Mutating a nanobody against antibiotic biosynthesis monooxygenase

Target, antibiotic biosynthesis monooxygenase from Luteimonas: MPTSHADARYGLTGTMRATPGNRDAVVALLLRDVAELKPAGCHLYVVGLDPEDADLIRVTEVWDSRQAHRDSLQLPSVRAAIAEAMPMLTGEFTRTEFSAVGGLGLPE

Starting nanobody, numbered sequentially rather than by an antibody scheme: EVQLQASGGGFVQPGGSLRLSCAASGSPISSYDVGWFRQAPGKEREFVSAIMGSETDKSYYADSVKGRFTISRDNSKNTVYLQMNSLRAEDTATYYCAPLELLRFGGEDDYWGQGTQVTVSS

In silico complex, binder last:
């Protein structure tokens, strides 16, 4: 089926750093209630562990739109997860946005 | 876009108190979940406390400050406060405030601002 760039979705990828010993606990919070993201417009939500830096977490997401992603940050479950994770994070974050034009595992 | 400015630091003896202010401009502070962080020289930045925005009264604290620090918000002054009591030498650091949602996928270090210095010493 043809892929149209006019249907590109909002992508973002980034990192966050856990305080020593807390990476697994932060990952558990990031994966809590993830089923709620789909009706909010999320198409991909991947939480990964950096293989060389034991404190670094990588996240890649694809959403219907930038607005859908911003609205999801106001969901009570997401706000709670962020606030609960903060005591276990250093506050060092990175973020890169992209236009998600398609991919295996993403809807047409 | 909200701009947050931390202030109120200073020198204090162990056991003393200080109140830090995080004043907002450009948007109502009540629209943001706001966090305090600190960084001592040669150490990584660490979380101190956070207060959720409107429609909730939940606050969160690092274990090291629970029972000694209190975070609060005064919407009429568009400011979040951090009341720091029973201060210890280990609390010496530059303190920063920032919106929590921007920190999840924050960009460059410059959004942390200047911070405010707290020094606890005899």
């Amino acid at each position: 089926m043809p892929t149209s760039h006019a249907d590109a979705r909002y992508g973002l990828t980034g990192t966050m750093r856990a305080t020593p010993g807390n990476r697994d606990a932060v990952v558990a919070l990031l994966l809590r209630d993830v089923a709620e993201l789909k009706p909010a417009g999320c198409h991909l939500y991947v939480v990964g562990l950096d293989p060389e830096d034991a404190d670094l977490i990588r996240v890649t997401e694809v959403w219907d739109s930038r607005q859908a992603h911003r609205d999801s940050l106001q969901l009570p479950s997401v706000r709670a997860a962020i606030a609960e994770a903060m005591p276990m994070l250093t506050g060092e974050f990175t973020r890169t946005e992209f236009s998600a034009v398609g991919g295996l595992g993403l809807p047409e | 876009e909200v701009q947050l400015q931390a202030s109120g630091g200073g020198f204090v003896q162990p056991g003393g108190s200080l109140r830090l202010s995080c004043a907002a401009s450009g948007s109502p502070i009540s629209s943001y979940d706001v966090g305090w962080f600190r960084q001592a020289p040669g150490k990584e930045r660490e979380f101190v406390s956070a207060i959720m925005g409107s429609e909730t009264d939940k606050s969160y604290y690092a274990d090291s400050v629970k029972g000694r620090f209190t975070i609060s918000r005064d919407n009429s002054k568009n400011t979040v406060y951090l009341q720091m009591n029973s201060l210890r030498a280990e609390d010496t650091a530059t303190y920063y405030c920032a919106p929590l949602e921007l920190l999840r996928f924050g960009g460059e270090d410059d959004y942390w601002g200047q911070g405010t210095q707290v020094t606890v010493s005899s």

All structures and outcomes described here were predicted by computation, not measured.

Round 1. Mutating the binder's methionine 52 to tryptophan, in CDR2, ranked worse. Methionine had rested against target Arg79 and Ala83, whereas the variant could not be placed reliably, perhaps because the indole ring was too bulky. The starting design remained the template, the best design so far.

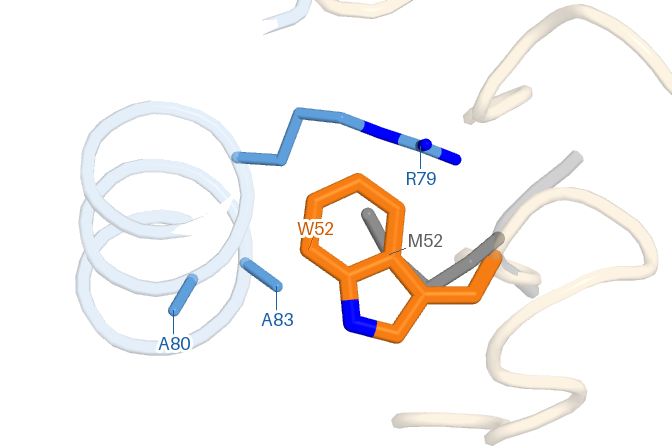
Methionine 52 (old side chain, gray) to tryptophan (new, orange), with target Arg79, Ala80 and Ala83 (blue). Here and below, any dashes link polar atoms that lie close in one sampled model; the discussion ignores those that don't recur across predictions.

Round 2. Tyrosine 111 to aspartate, in CDR3, left the ranking about the same and was not kept. Neither residue touched the target consistently, although binder Phe105 lost contact with target Val59 and Glu61.

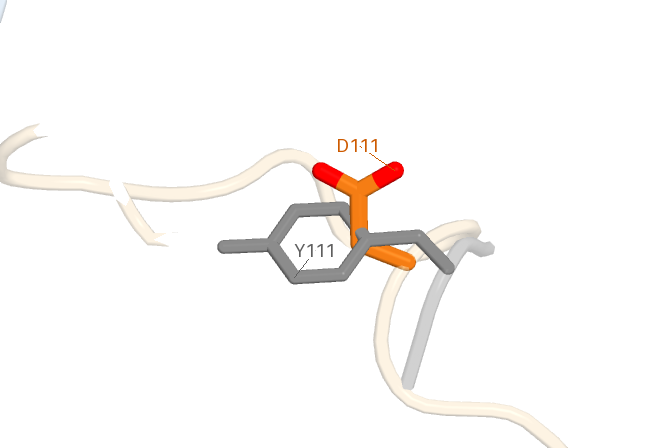
Tyrosine 111 to aspartate, with the old binder laid onto the new pose.

Round 3. Arginine 104 to lysine, in CDR3, ranked about level with the template and was set aside. Lysine lost arginine's salt bridge to target Glu61 but kept target Ile82 and reached Leu73, suggesting that the bridge was replaceable.

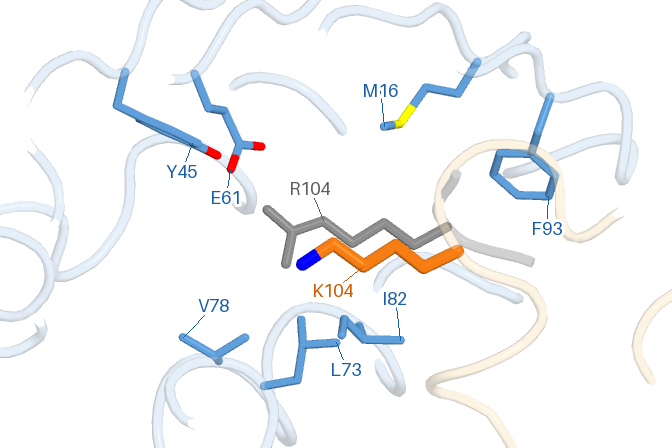
Arginine 104 to lysine, with target Glu61, Leu73 and Ile82.

Round 4. Glycine 107 to glutamate, in CDR3, was predicted to stabilize the complex and became the template. Glycine had grazed target Phe93 and glutamate found no steady partner, so the contacts did not explain the gain.

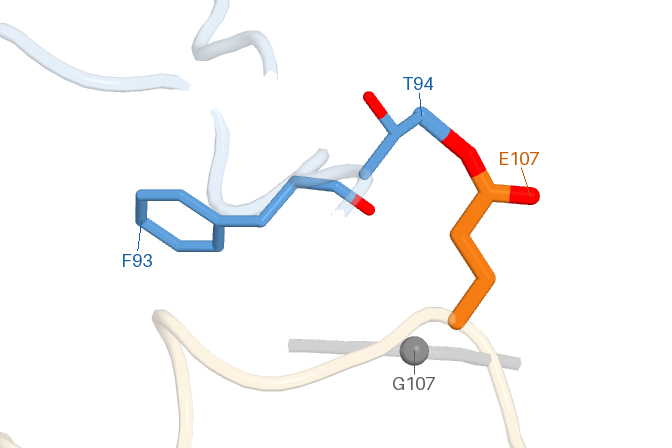
Glycine 107 to glutamate, with target Phe93 and Thr94.

Round 5. Leucine 100 to lysine with phenylalanine 105 to isoleucine, both in CDR3, ranked far worse. Leucine had nestled against target Ile82, Ala83 and Met86, while phenylalanine only brushed target Arg95 in this template. No dependable pose emerged, and this round could not separate the two mutations.

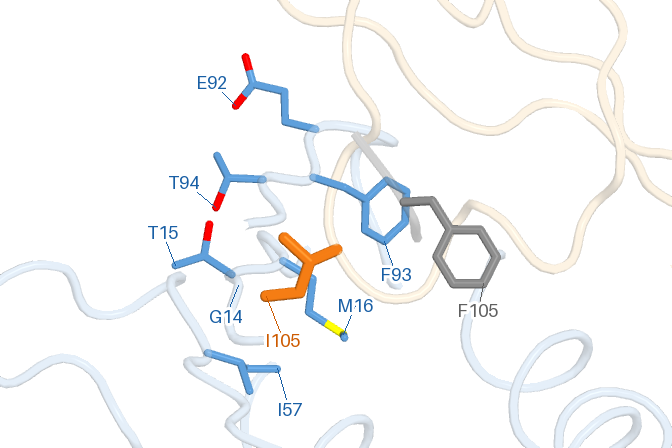
Phenylalanine 105 to isoleucine, laid onto the earlier pose, with target Gly14, Met16 and Phe93.

Round 6. Glycine 106 to alanine, in CDR3, made little difference to the ranking and was not adopted. The pose shifted, and glycine's faint contacts with target Phe93 and Arg95 had no steady replacement.

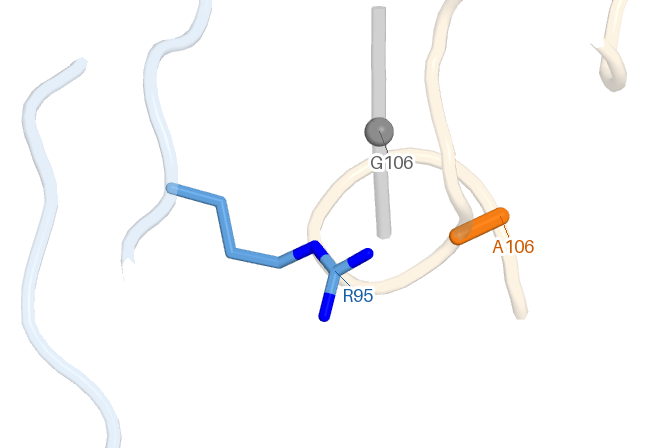
Glycine 106 to alanine near target Arg95, with the old binder laid onto the new pose.

Round 7. Leucine 100 to lysine alone was predicted to destabilize the complex greatly, again leaving the pose uncertain. This mutation was therefore enough to account for round 5. The likely cause was a charge placed against the nonpolar patch of target Ile82, Ala83 and Met86.

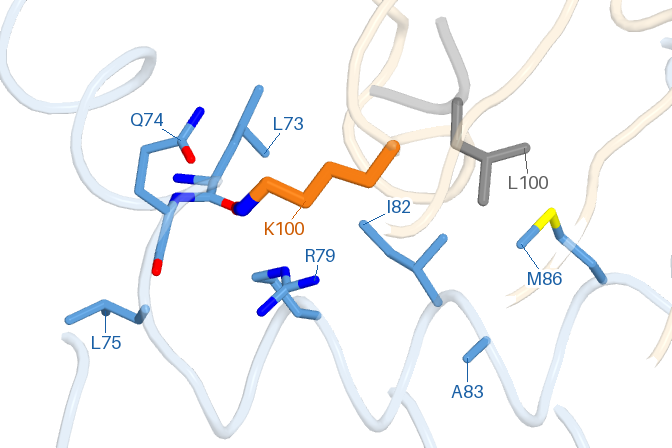
Leucine 100 to lysine, with target Ile82, Ala83 and Met86.

Round 8. Glycine 53 to serine, in CDR2, ranked far worse. A glancing contact with target Arg79 became a hydrogen bond, which did not explain the loss. The loop may have needed a backbone conformation that only glycine adopts easily.

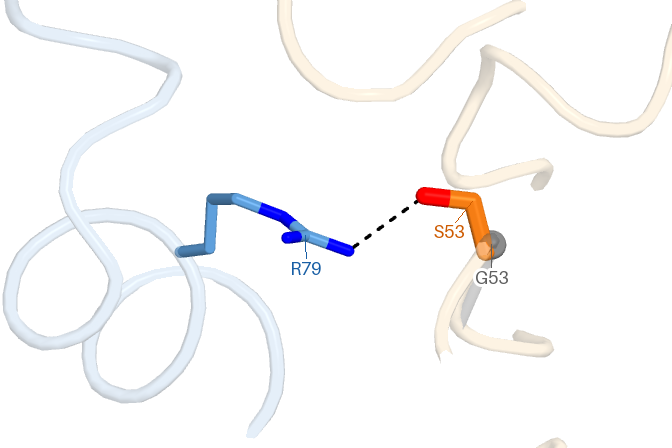
Glycine 53 to serine, with target Arg79.

Round 9. With leucine 100 to glutamine and leucine 103 to proline, both in CDR3, the design was expected to be a much weaker binder. Both leucines had covered target Met86, the second also reaching Phe93, and the variant had no reliable pose. Added polarity, a constrained backbone or both may have been responsible.

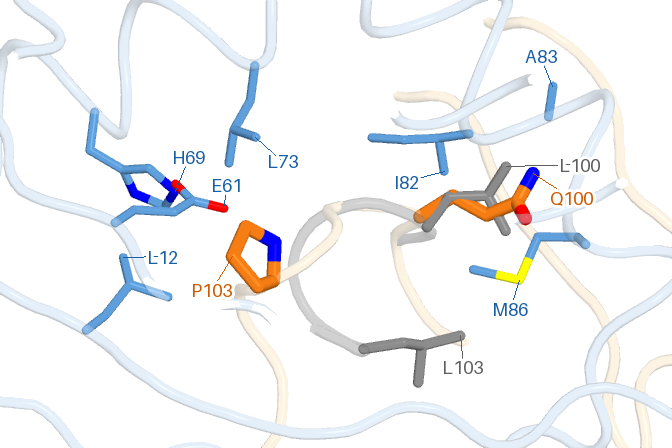
Leucine 100 to glutamine and leucine 103 to proline, laid onto the earlier pose, with target Ile82, Ala83 and Met86.

Round 10. Arginine 104 to tryptophan ranked better and was carried forward. Arginine had packed only against target Ile82 in this template, whereas tryptophan also reached Met16, Leu30, Ala85 and Leu89. Its broad ring probably filled this hydrophobic pocket better than a charged chain could. Binder Phe105 also gained target Leu12, Gly14 and Thr15, although binder Leu100 lost target Met86.

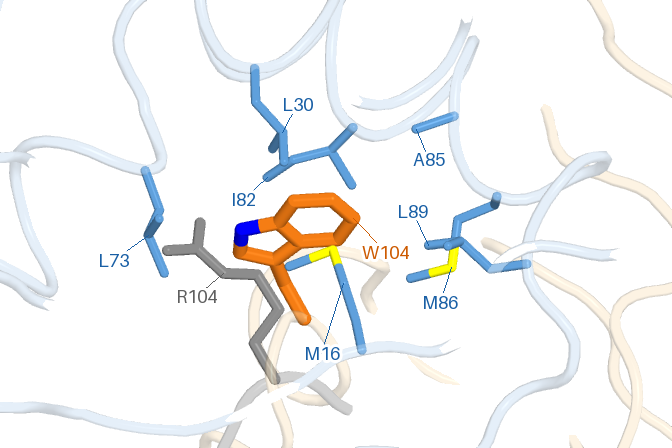
Arginine 104 to tryptophan, with target Met16, Leu30, Ile82, Ala85 and Leu89.

Round 11. Phenylalanine 105 to proline with glutamate 107 to arginine was predicted to destabilize the complex. Proline lost phenylalanine's broad packing on the target's strands and its backbone hydrogen bond to target Arg95. Glutamate had by now formed salt bridges with target Arg70 and Arg95, which vanished on charge reversal, as did the bridge from binder Glu108 to Arg70. Either mutation could have been costly.

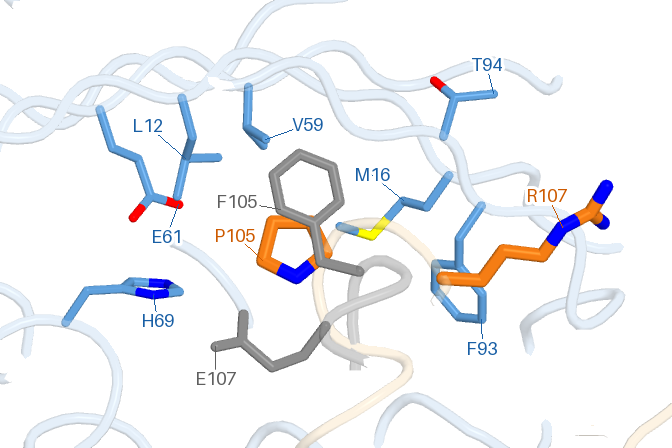
Phenylalanine 105 to proline and glutamate 107 to arginine, with target Leu12, Val59 and Phe93.

Round 12. Glutamate 101 to valine with phenylalanine 105 to asparagine, both in CDR3, ranked about the same, so the template stood. Valine kept target Leu73 but lost the hydrogen bond to Gln74. Asparagine gave up the strand packing, yet touched target Leu73, retained the backbone hydrogen bond to Arg95 and added another to it. These contacts may have offset the missing ring.

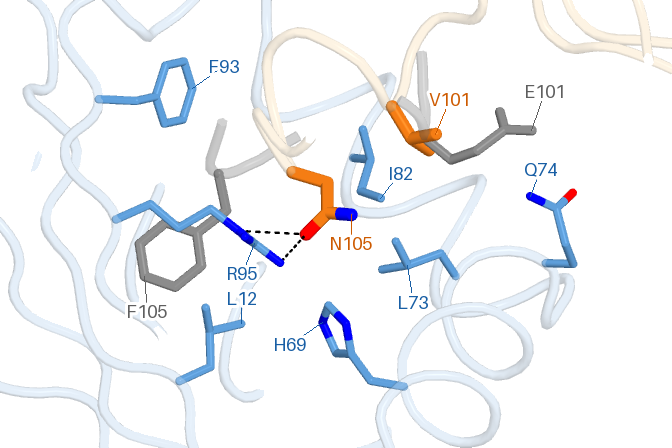
Glutamate 101 to valine and phenylalanine 105 to asparagine, with target Leu73, Gln74 and Arg95.

Round 13. Aspartate 33 to glutamate, in CDR1, with phenylalanine 105 to proline ranked far worse. Glutamate preserved the salt bridge to target Arg79, while proline again lost both the strand packing and the bond to target Arg95. This cast suspicion on proline, although it was never tested alone.

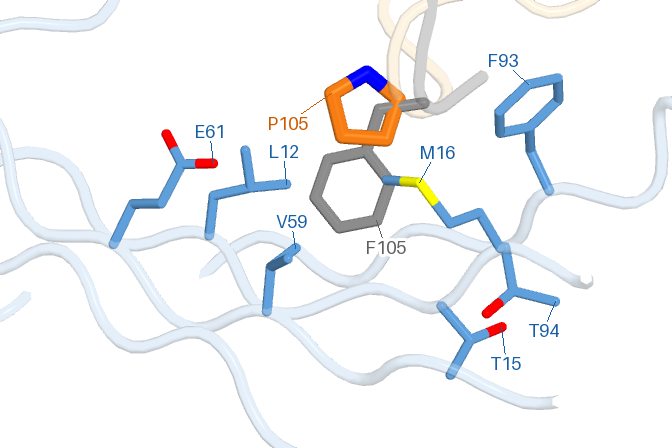
Phenylalanine 105 to proline, with target Leu12, Met16, Val59 and Phe93.

Round 14. Methionine 52 to threonine with glutamate 101 to glutamine was expected to give a stronger binder, and both entered the template. Threonine gave up packing against target Arg79 and only skimmed Ala83, while glutamine kept target Leu73 without the hydrogen bond to Gln74. The benefit may have been indirect, since binder Ser31 gained a backbone hydrogen bond to target Arg79 and binder Glu107 reached target Leu73. Neither mutation could be credited alone.

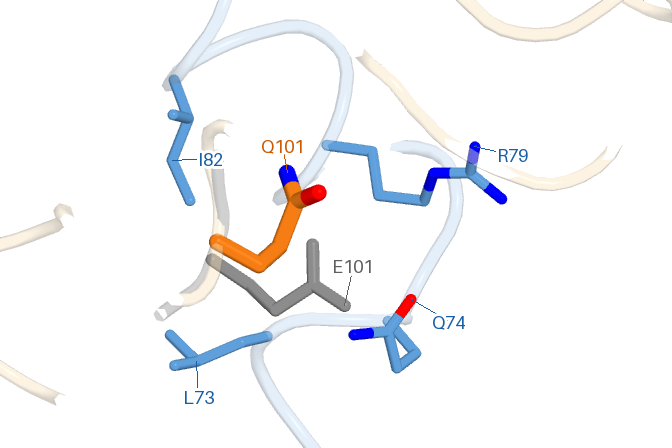
Glutamate 101 to glutamine, with target Leu73, Gln74 and Arg79.

Round 15. Leucine 100 to tyrosine ranked far worse. Tyrosine still met target Ile82, Ala83 and Met86, but binder Phe105 lost its bond to target Arg95 and binder Glu107 left target Leu73. The larger ring may have displaced the rest of CDR3.

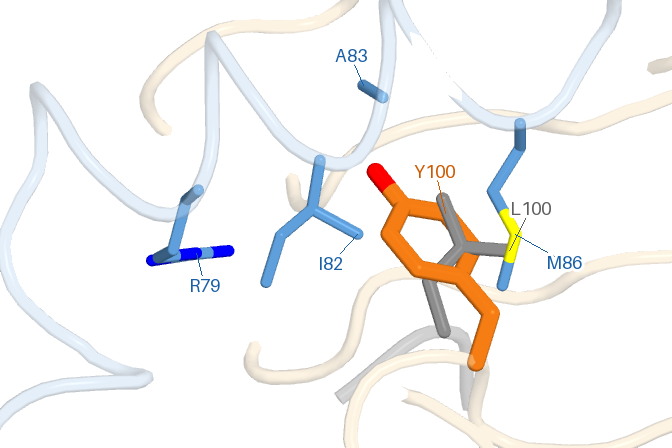
Leucine 100 to tyrosine, with target Ile82, Ala83 and Met86.

Round 16. Glycine 106 to methionine was predicted to destabilize the complex. Methionine packed against target Phe93, which glycine had only grazed, but neighbouring binder Phe105 lost target Leu12. Since alanine had been tolerated, the longer side chain was the probable difficulty.

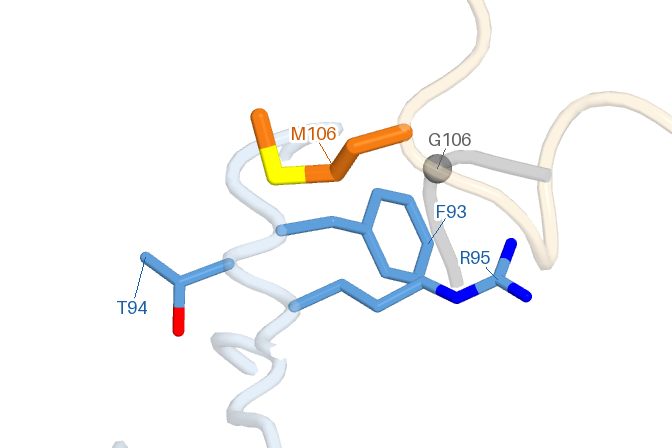
Glycine 106 to methionine, with target Phe93, Thr94 and Arg95.

Round 17. Aspartate 33 to tyrosine was expected to make a far weaker binder. Tyrosine lay against target Arg79 and Ala83, but Arg79 lost both aspartate's salt bridge and its hydrogen bond with binder Ser31. A new bridge to it from binder Glu55 apparently did not compensate.

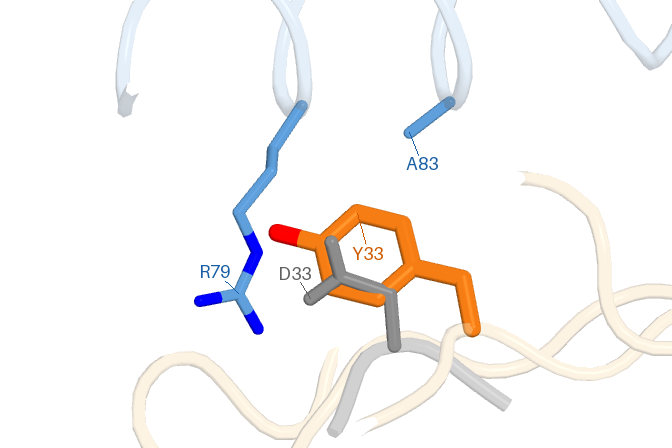
Aspartate 33 to tyrosine, with target Arg79 and Ala83.

Round 18. Serine 31 to glycine, in CDR1, with glutamate 108 to glycine, in CDR3, ranked worse. Serine's backbone hydrogen bond to target Arg79 and glutamate's salt bridge to target Arg70 both disappeared. Either loss, or added flexibility, may have outweighed a new backbone hydrogen bond between binder Gly106 and target Arg95.

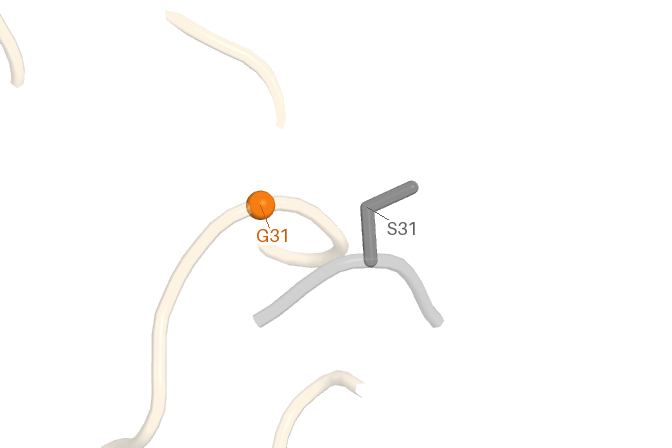
Serine 31 to glycine in the binder.

Round 19. Leucine 103 to valine ranked better and became the template. Leucine had only brushed target Met86 and Phe93 at this stage, whereas valine packed against Met86, as binder Trp104 now did too. The shorter, branched side chain probably let the loop settle closer to the helix.

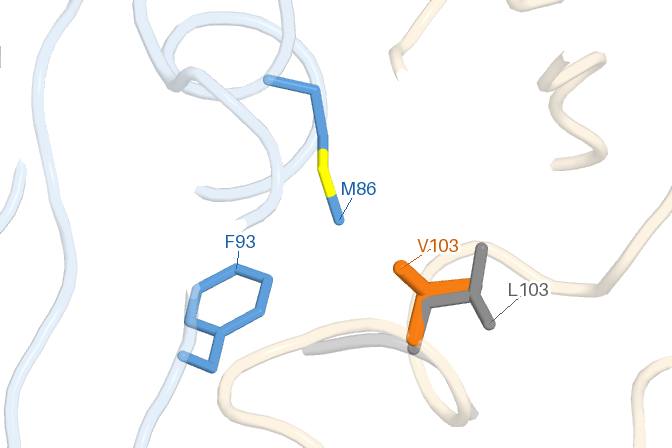
Leucine 103 to valine, with target Met86 and Phe93.

The best design came from round 19 and ranked far better than the start, with a confidently predicted interface. It carried the new residues Thr52, Gln101, Val103, Trp104 and Glu107.

Final sequence: EVQLQASGGGFVQPGGSLRLSCAASGSPISSYDVGWFRQAPGKEREFVSAITGSETDKSYYADSVKGRFTISRDNSKNTVYLQMNSLRAEDTATYYCAPLQLVWFGEEDDYWGQGTQVTVSS

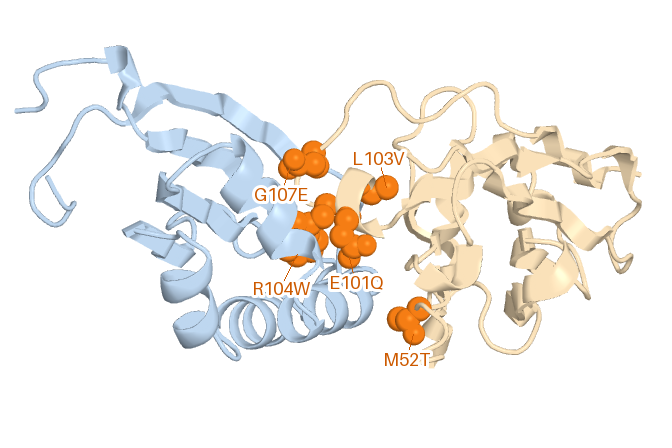
The final complex, with the target pale blue, the binder pale orange and the mutated side chains as orange spheres.

Against this target, the predictions favored a hydrophobic CDR3 core with closely matched sizes. Binder Trp104 filled the pocket around target Met16, Leu30 and Ile82, while binder Leu100 and the compact Val103 covered target Met86. Framework Phe47 and Tyr60 of the binder extended this surface around target Pro87. Binder Phe105 lay across the strands and hydrogen bonded to target Arg95, although asparagine, which kept that bond, was tolerated in one pairing.

Around the core, the predictions favored acidic or hydrogen-bonding partners for the target's arginines: binder Asp33 and Ser31 for Arg79, binder Glu107 for Arg70 and Arg95, and binder Glu108 for Arg70. In the binder, they disfavored lysine or tyrosine at 100, tyrosine at 33, serine at 53, tryptophan at 52, methionine at 106, and every tested pairing that put proline at 103 or 105.